# Tuning a minibinder against an Aspergillus MaoC-like protein

The target was a MaoC-like domain-containing protein from Aspergillus.

Target sequence: MTEGIFAIKAEKIKNHAAKAWAEVKPLADVLPRPRHGPLAPFFGTPECDTVLKMALDEYLQKPSTPEFRSHLRVSGHIAFPGVVATGQTTTILVPLQVIGEVNVGPVRIDLEHHYNILSLCDVEVSEGGKMVALVVSNIPAQ

Starting binder sequence: SIGVKFPKDMTNDERAEKLWKIIDEAESDEVIDKLADEAFDELTELFKDEGNPLKALLNWVNVFRVDAEKEGDEKSIKFAEKLMKKIEEKMN

This is the structural model for those sequences.
């Protein structure tokens, strides 16, 4: 059992994530590794926003309001090889691309799932690897 | 010309490092403005085959800006902000 990390298999969200990847791929292929860590941010597209809302609503098991979403942190990230920690609050991670081995804590990330991460843990990208992901964080404890 | 050139075989990491070095040598805001203009032209050409070239370039420069802010590098911040404004103007 993996504490506080839940891999969710949701076909609709996966299909929308694939559409978001098609919009993001051109920019993701050209972004450099930052000097101060392995995470490069990117500005999401409308399809990215759709994906994150769907994943958020699935986690909440109800539709989120625009007011509720306005208090959350929404971002796209490219994770280059290295280790970074998630935040202390709940984070939802929707992978758009995974190259090589990428883990959140003990759980391997793949494109068949998105991930509800309820506690602080490490995301590790192996040498030669890469992940492109959409993230919503600062989600209040339910 | 100040010499902002990026050969096609240069990696994106190498391009960023070259910009850091060129900006570090800049001695005035006028030189920073000229560097931003030259970088815009050169990078736009490199990104021309992307599906949305200006959006890709905006994101690329934003990564540079975030790094510059973390270092407190005022010259690089000014460069990135000028370049981002130029990109945004072309998007409109």
């Amino acid at each position: 059992m993996t504490e506080g990390i839940f891999a969710i298999k949701a076909e609709k969200i996966k299909n929308h994530a694939a559409k978001a990847w098609a919009e993001v791929k051109p920019l993701a292929d050209v972004l450099p590794r930052p000097r101060h860590g392995p995470l490069a941010p990117f500005f999401g597209t409308p399809e990215c926003d759709t994906v994150l809302k769907m994943a958020l609503d699935e986690y909440l098991q109800k539709p989120s309001t625009p007011e509720f979403r306005s208090h959350l942190r929404v971002s796209g990230h490219i994770a280059f090889p290295g280790v970074v920690a998630t935040g202390q609050t709940t984070t939802i991670l929707v992978p758009l691309q995974v190259i090589g081995e990428v883990n959140v804590g003990p759980v391997r990330i793949d494109l068949e799932h998105h991930y509800n991460i309820l506690s602080l843990c490490d995301v590790e990208v192996s040498e030669g690897g890469k992940m492109v992901a959409l993230v919503v964080s600062n989600i209040p404890a339910q | 010309s100040i010499g902002v050139k990026f050969p096609k075989d240069m990696t994106n990491d190498e391009r960023a490092e070259k910009l850091w070095k060129i900006i570090d040598e800049a001695e005035s805001d006028e030189v920073i403005d000229k560097l931003a203009d030259e970088a815009f032209d050169e990078l736009t050409e490199l990104f021309k085959d992307e599906g949305n070239p200006l959006k890709a370039l905006l994101n690329w420069v934003n990564v540079f800006r975030v790094d510059a802010e973390k270092e407190g590098d005022e010259k690089s911040i000014k460069f990135a902000e000028k370049l981002m404004k130029k990109i945004e103007e072309k998007m409109n």

All structures and outcomes below were computed rather than measured, and real binding may differ.

## Step 1: N12H and W20H

Both substitutions lay in the binder's first helix. N12 had hydrogen-bonded to the backbone of target V30 and rested against V30 and P32, while W20 had lain against target R35.

Predicted affinity was essentially unchanged, and the starting design remained the incumbent. H12 kept only the packing against V30, whereas H20 both touched R35 and hydrogen-bonded to it. Binder E71 lost its hydrogen bond to target H36. Gains and losses may have cancelled out.

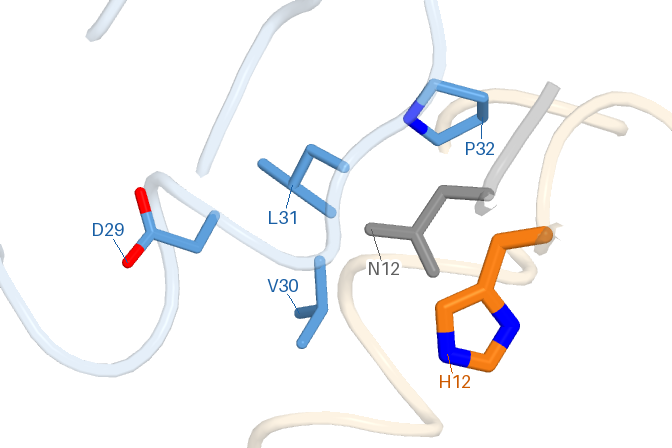
N12H beside target D29, V30, L31 and P32, with the old side chain in gray, the new one in orange and target residues in blue. Dashes in these pictures mark polar contacts in a single prediction; the text goes by what most predictions agree on, which may be fewer bonds.

## Step 2: W60F

In the binder's third helix, W60 had packed against target L31 and P32 and hydrogen-bonded to the backbone of V30.

The substitution was predicted to boost binding, and this variant became the incumbent. F60 gave up the hydrogen bond and sat against V30 and P32. Binder A16 now reached P32 and A56 reached V30, although N59 left target L27. The smaller ring probably let the binder settle more closely around this nonpolar loop.

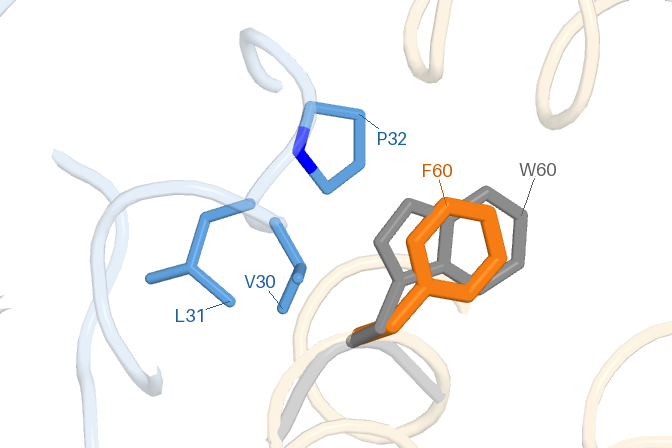
W60F with target V30, L31 and P32.

## Step 3: E88K

E88, in the binder's fourth helix, had no lasting contact with the target.

Reversing its charge left predicted affinity about level, so the incumbent stayed. K88 also made no steady contact, which probably explains why its charge mattered so little.

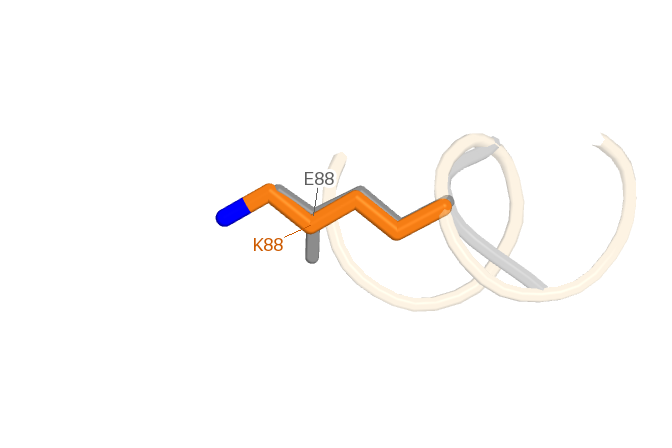
E88K, with no target residue close enough to draw.

## Step 4: W20Q

This step exchanged the binder tryptophan lying against target R35 for glutamine.

The variant underperformed in silico and was dropped. Q20 only grazed R35, and new contacts from binder D13 to target P32 and binder K55 to target F43 did not compensate. Arginine's flat, charged end stacks well on aromatic rings, which may be why histidine had been tolerated here and glutamine was not.

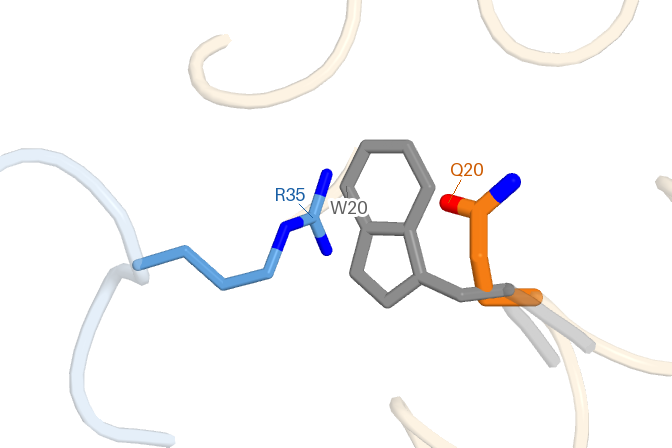
W20Q with target R35.

## Step 5: N59V, D67Y and K70S

Three residues of the binder's third helix changed together. N59 had touched target F42 and F43 and hydrogen-bonded to the F43 backbone. D67 had lain along target P34, R35 and H36, bonding to the R35 backbone, and K70 had rested on H36.

Predicted affinity was far lower, and the incumbent was kept. The variant could not be placed reliably on the target, so its contacts were unknown. Removing two polar anchors at once was a plausible cause, since valine's side chain cannot hydrogen-bond and tyrosine is much bulkier than aspartate, but no single substitution could be blamed.

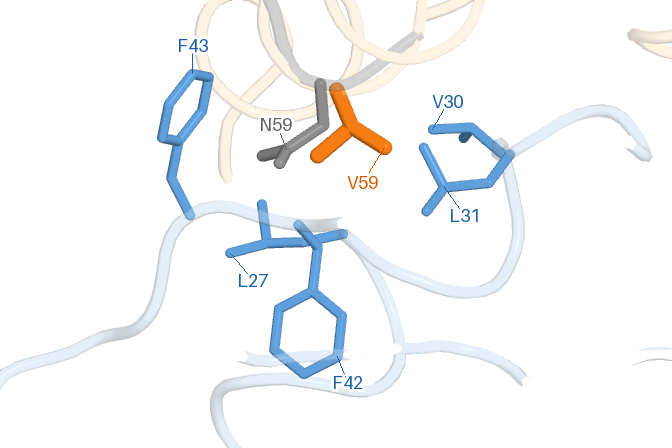
N59V in superimposed designs, with target L27, V30, L31, F42 and F43.

## Step 6: N12M and N62V

Binder N12 had touched target V30 and hydrogen-bonded to its backbone. N62, in the third helix, had packed against target F43.

The pair was predicted to destabilize the complex severely and was discarded. No trustworthy binding arrangement emerged. Position 12 had lost its hydrogen bond in step 1 without a net penalty, so that loss alone seemed an incomplete explanation. Methionine may have fitted poorly, or the branched valine may have disturbed the helix beside F43.

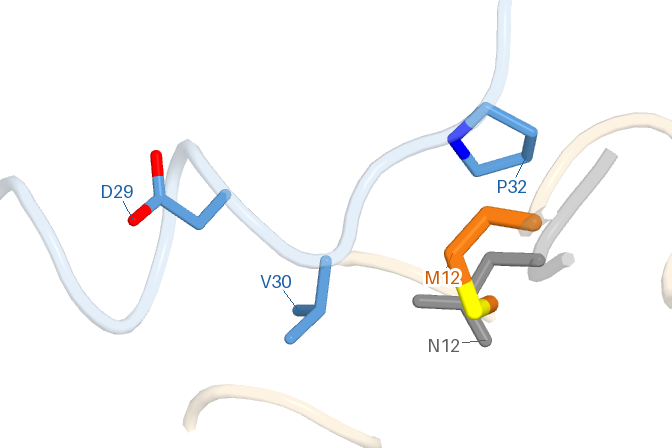
N12M with target D29, V30 and P32.

## Step 7: W20R

Arginine replaced binder W20, the ring that lay against target R35.

Predicted binding was greatly diminished, and the incumbent held. The binder adopted a different position on the target, where R20 had no steady partner. The substitution had removed the aromatic surface and introduced a positive charge that probably repelled R35, which would explain why it fared worse than neutral glutamine.

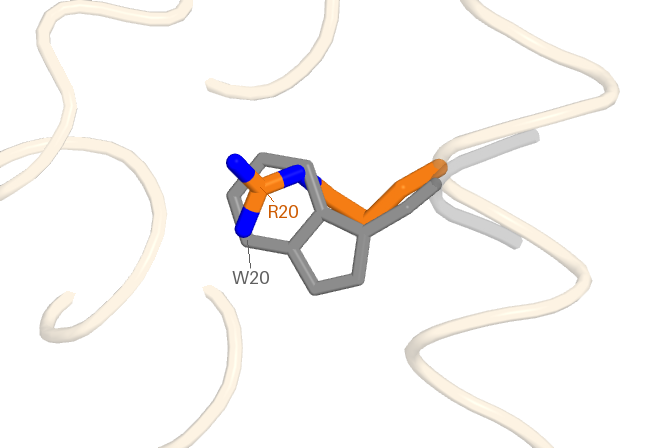
W20R in superimposed designs, with no target residue close enough to draw.

## Step 8: F60Y and V63I

These binder residues sat a turn apart in the third helix. F60 had touched target V30 and P32, and V63 had nestled among target L31, P32, P34 and A40.

Predicted affinity was lower, so neither substitution was kept. I63 retained valine's partners, but Y60 touched only P32. Binder N59 gained target L27 and L31, while binder K55 lost L27 and the A16 and A56 contacts from step 2 disappeared. Both new side chains were slightly larger, and either could have pried open a snug fit.

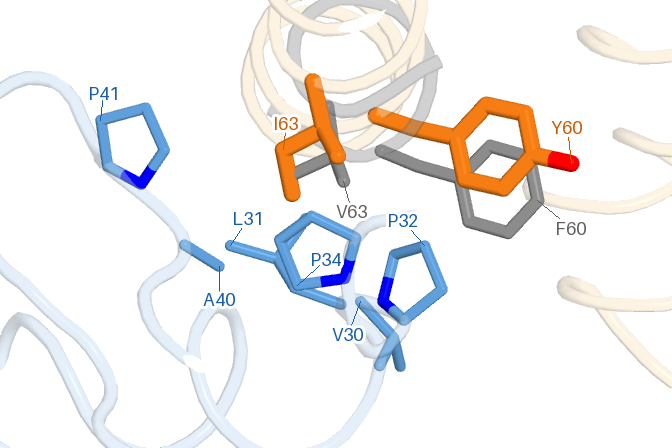
F60Y and V63I with target V30, L31, P32, P34, A40 and P41.

## Step 9: D13P

D13, in the binder's first helix, had hydrogen-bonded to the backbone of target R33.

Proline was predicted to diminish binding sharply and was rejected. P13 leaned on target P32 but made no bond to R33. Binder A16 lost P32, while K55 gained target F43. Proline has neither a polar side chain nor a backbone NH and can distort a helix, so the cost probably came from the missing bond, a change in local shape, or both.

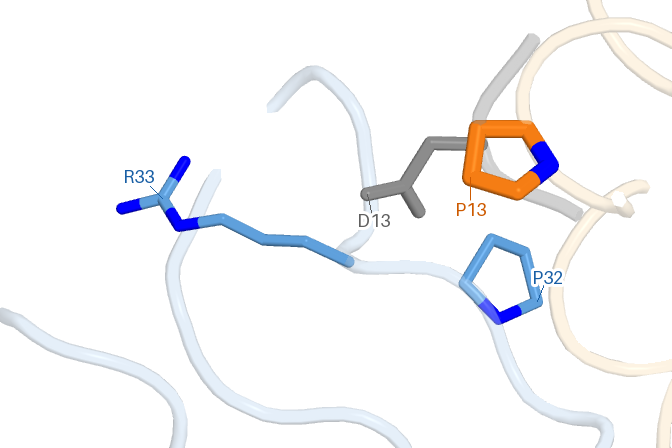
D13P with target P32 and R33.

## Step 10: E50Y

E50, in the binder's second helix, had only brushed target P26 and V30.

The variant performed on a par with the incumbent in silico and did not replace it. Y50 packed against both residues, but binder K55 lost a hydrogen bond to the target G44 backbone, N59 lost its packing on target F43, and F60 lost V30. Better contact at the edge apparently came at the expense of contacts elsewhere.

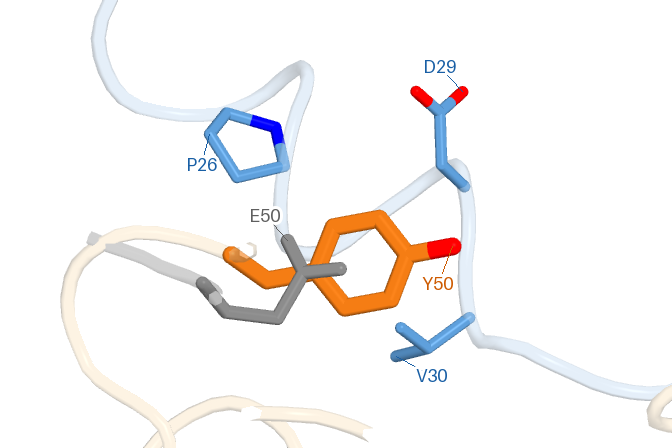
E50Y with target P26, D29 and V30.

## Step 11: A36V and N52L

Binder A36, in the second helix, had no regular target contact. N52, in the loop leading to the third helix, had just skimmed target L27.

Together the substitutions were predicted to stabilize the complex, giving a new incumbent. V36 stayed off the target, while L52 packed against target V30. Binder D13 gained target P32, and binder K55 and M84 both reached target F43. Leucine suited the nonpolar surface of V30, but an indirect contribution from V36 could not be excluded.

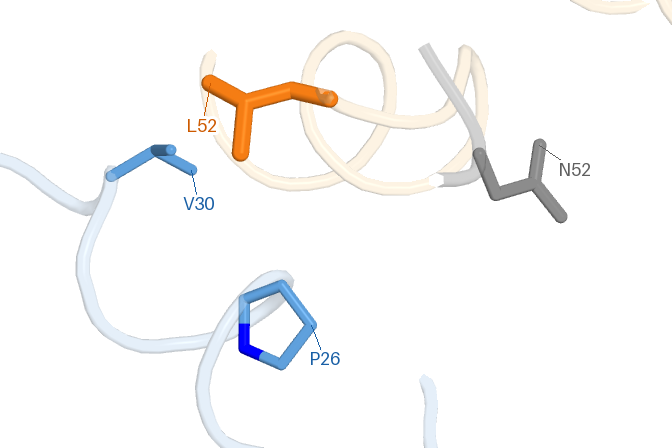
N52L in superimposed designs, with target P26 and V30.

## Step 12: E17D and N59Y

E17, in the binder's first helix, had formed a salt bridge with target R35. Binder N59 had packed against target F42 and F43 and hydrogen-bonded to the F43 backbone.

This variant badly underperformed in silico and was set aside. D17, shorter by one carbon, no longer held R35. Y59 kept asparagine's contacts and added target L27, but binder K55 lost target F43 and G44, and V63 lost target A40. The broken salt bridge, crowding by tyrosine, or both could have been responsible.

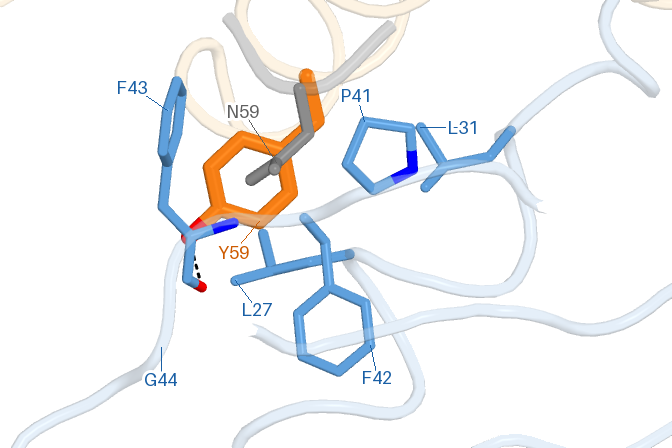
N59Y with target L27, L31, P41, F42, F43 and G44.

## Step 13: D49N

D49, in the binder's second helix, had no persistent target partner.

Removing its charge made no clear difference to predicted affinity, and the incumbent was retained. N49 likewise made no steady contact, consistent with a position that contributed little directly.

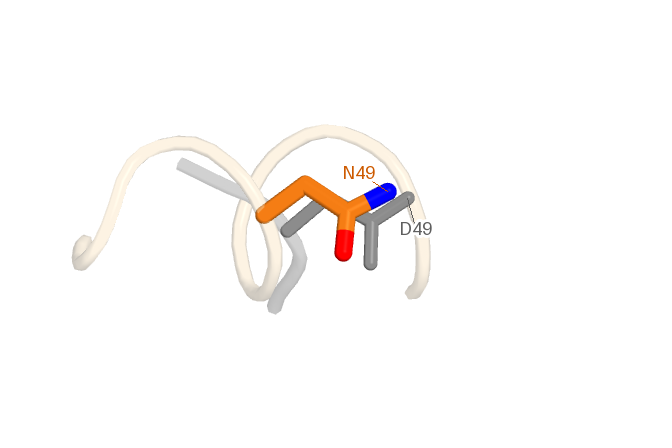
D49N, with no target residue close enough to draw.

## Step 14: I23M

I23 lay in the binder's first helix, without stable contact with the target.

Predicted affinity was higher with methionine, and the variant took over as incumbent. M23 made no steady contact either, yet binder N12 gained a hydrogen bond to the target D29 backbone and packed against P32. Binder D13 lost P32 and V63 lost target A40. Repacking within the binder may have shifted the first helix, though the contacts did not establish a cause.

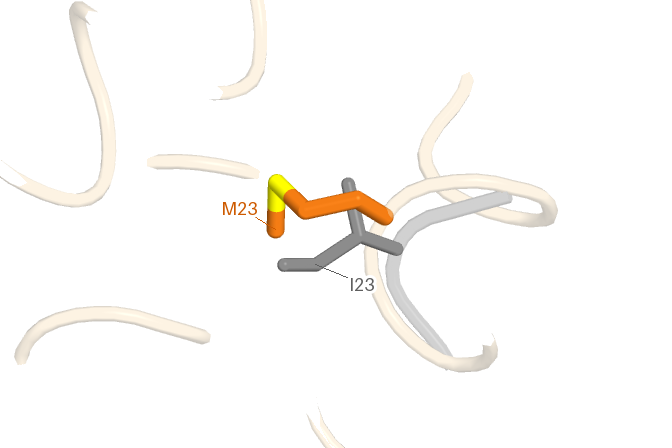
I23M, with no target residue close enough to draw.

## Step 15: V66A, D67Q and K70M

In the binder's third helix, V66 had lightly touched target P41. D67 had packed along target P34, R35 and H36, bonding to the backbones of the last two, and K70 had rested on H36.

The combination was predicted to destabilize the complex strongly and was not adopted. A66 packed against P41. Q67 kept the backbone bonds but lost its packing on R35, and M70 scarcely reached H36. Binder N12 lost its links to target D29 and P32, and V63 traded P34 for A40. Losing a negative charge near R35 may have hurt, though the substitutions were not tested separately.

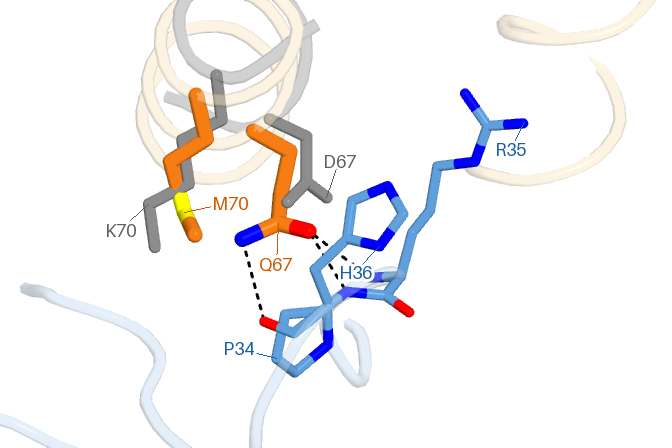
D67Q and K70M with target P34, R35 and H36.

## Step 16: G3N, E27K and D49N

Binder G3 and E27 lay in loops, and D49 in the second helix. None was in steady contact with the target.

The variant outperformed the incumbent in silico and replaced it. The new residues also stayed off the target, but binder N12 gained a hydrogen bond to the target L31 backbone. D49N alone had been neutral in step 13, which pointed toward the loop substitutions or the combination. The contacts did not reveal how they acted.

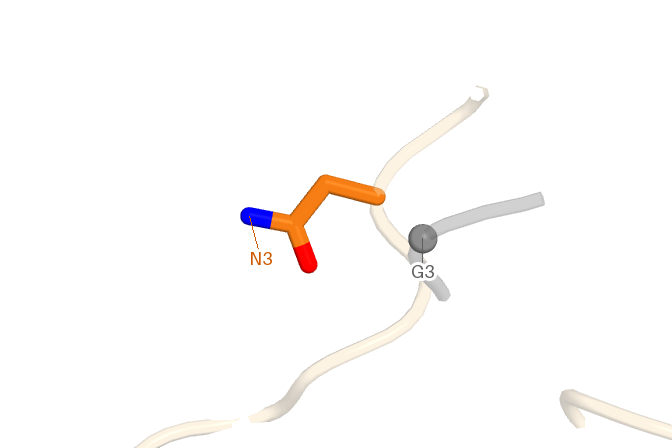
G3N, with no target residue close enough to draw.

## Step 17: A56S

A56, in the binder's third helix, had packed against target L27 and V30.

Predicted binding was about the same, so alanine stayed. S56 preserved both contacts and added a hydrogen bond to the target P26 backbone. That bond may only have repaid the cost of taking a hydroxyl group out of water.

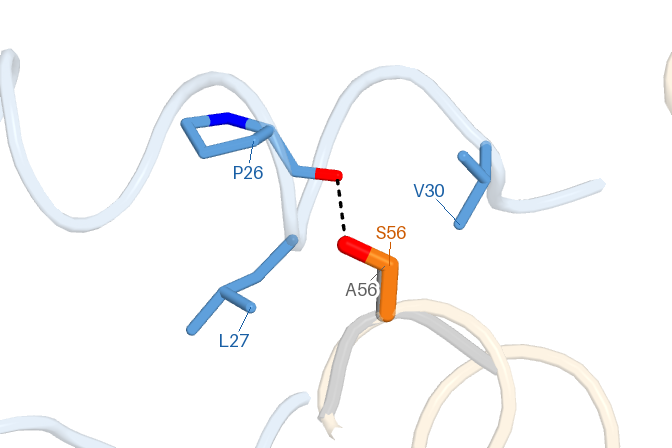
A56S with target P26, L27 and V30.

## The resulting design

The best design came from step 16 and carried G3N, I23M, E27K, A36V, D49N, N52L and W60F. Its predicted affinity was far higher than that of the starting design, and its interface was modelled with confidence.

Final binder sequence: SINVKFPKDMTNDERAEKLWKIMDEAKSDEVIDKLVDEAFDELTELFKNEGLPLKALLNFVNVFRVDAEKEGDEKSIKFAEKLMKKIEEKMN

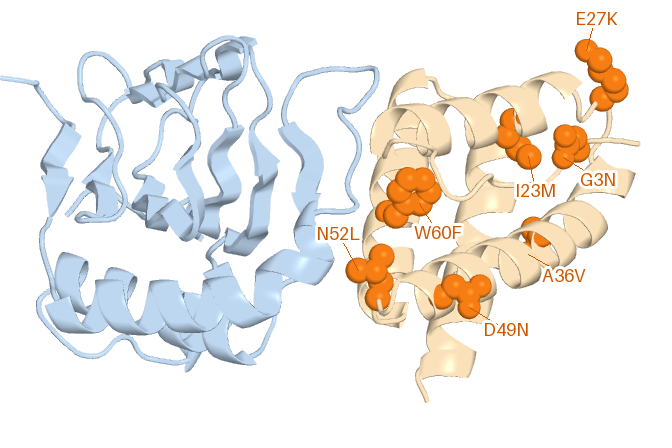
The whole final complex, with the target in pale blue, the binder in pale orange and side chains that differ from the start as orange spheres.

## What this target wants from a binder

The predictions favored close nonpolar packing around target L27 and V30 to P34, supplied by binder A16, F47, L52, A56, F60 and V63. Phenylalanine was preferred to tryptophan at position 60, and enlarging positions 60 and 63 together was unfavorable. Target F43 formed a second packing site, surrounded by binder K55, L58, N59, N62 and M84.

The favored designs also met the target's exposed backbone with polar residues: binder N12 bonded to D29 and L31, D13 to R33, K55 to G44, N59 to F43, and D67 to R35 and H36. Proline at position 13 should be avoided on these predictions. Every variant that replaced N59 or D67 also fared much worse, although each carried other substitutions.

Around target R35, the predictions favored an aromatic ring at binder position 20 and nearby acidic residues, with E71 forming a salt bridge and joining K70 against target H36. Glutamine at position 20 was disfavored, and arginine much more so. Added contacts at positions 50 and 56 brought no predicted gain, whereas some substitutions away from the interface did, so the predictions favored exploring the rest of the binder while preserving these anchors.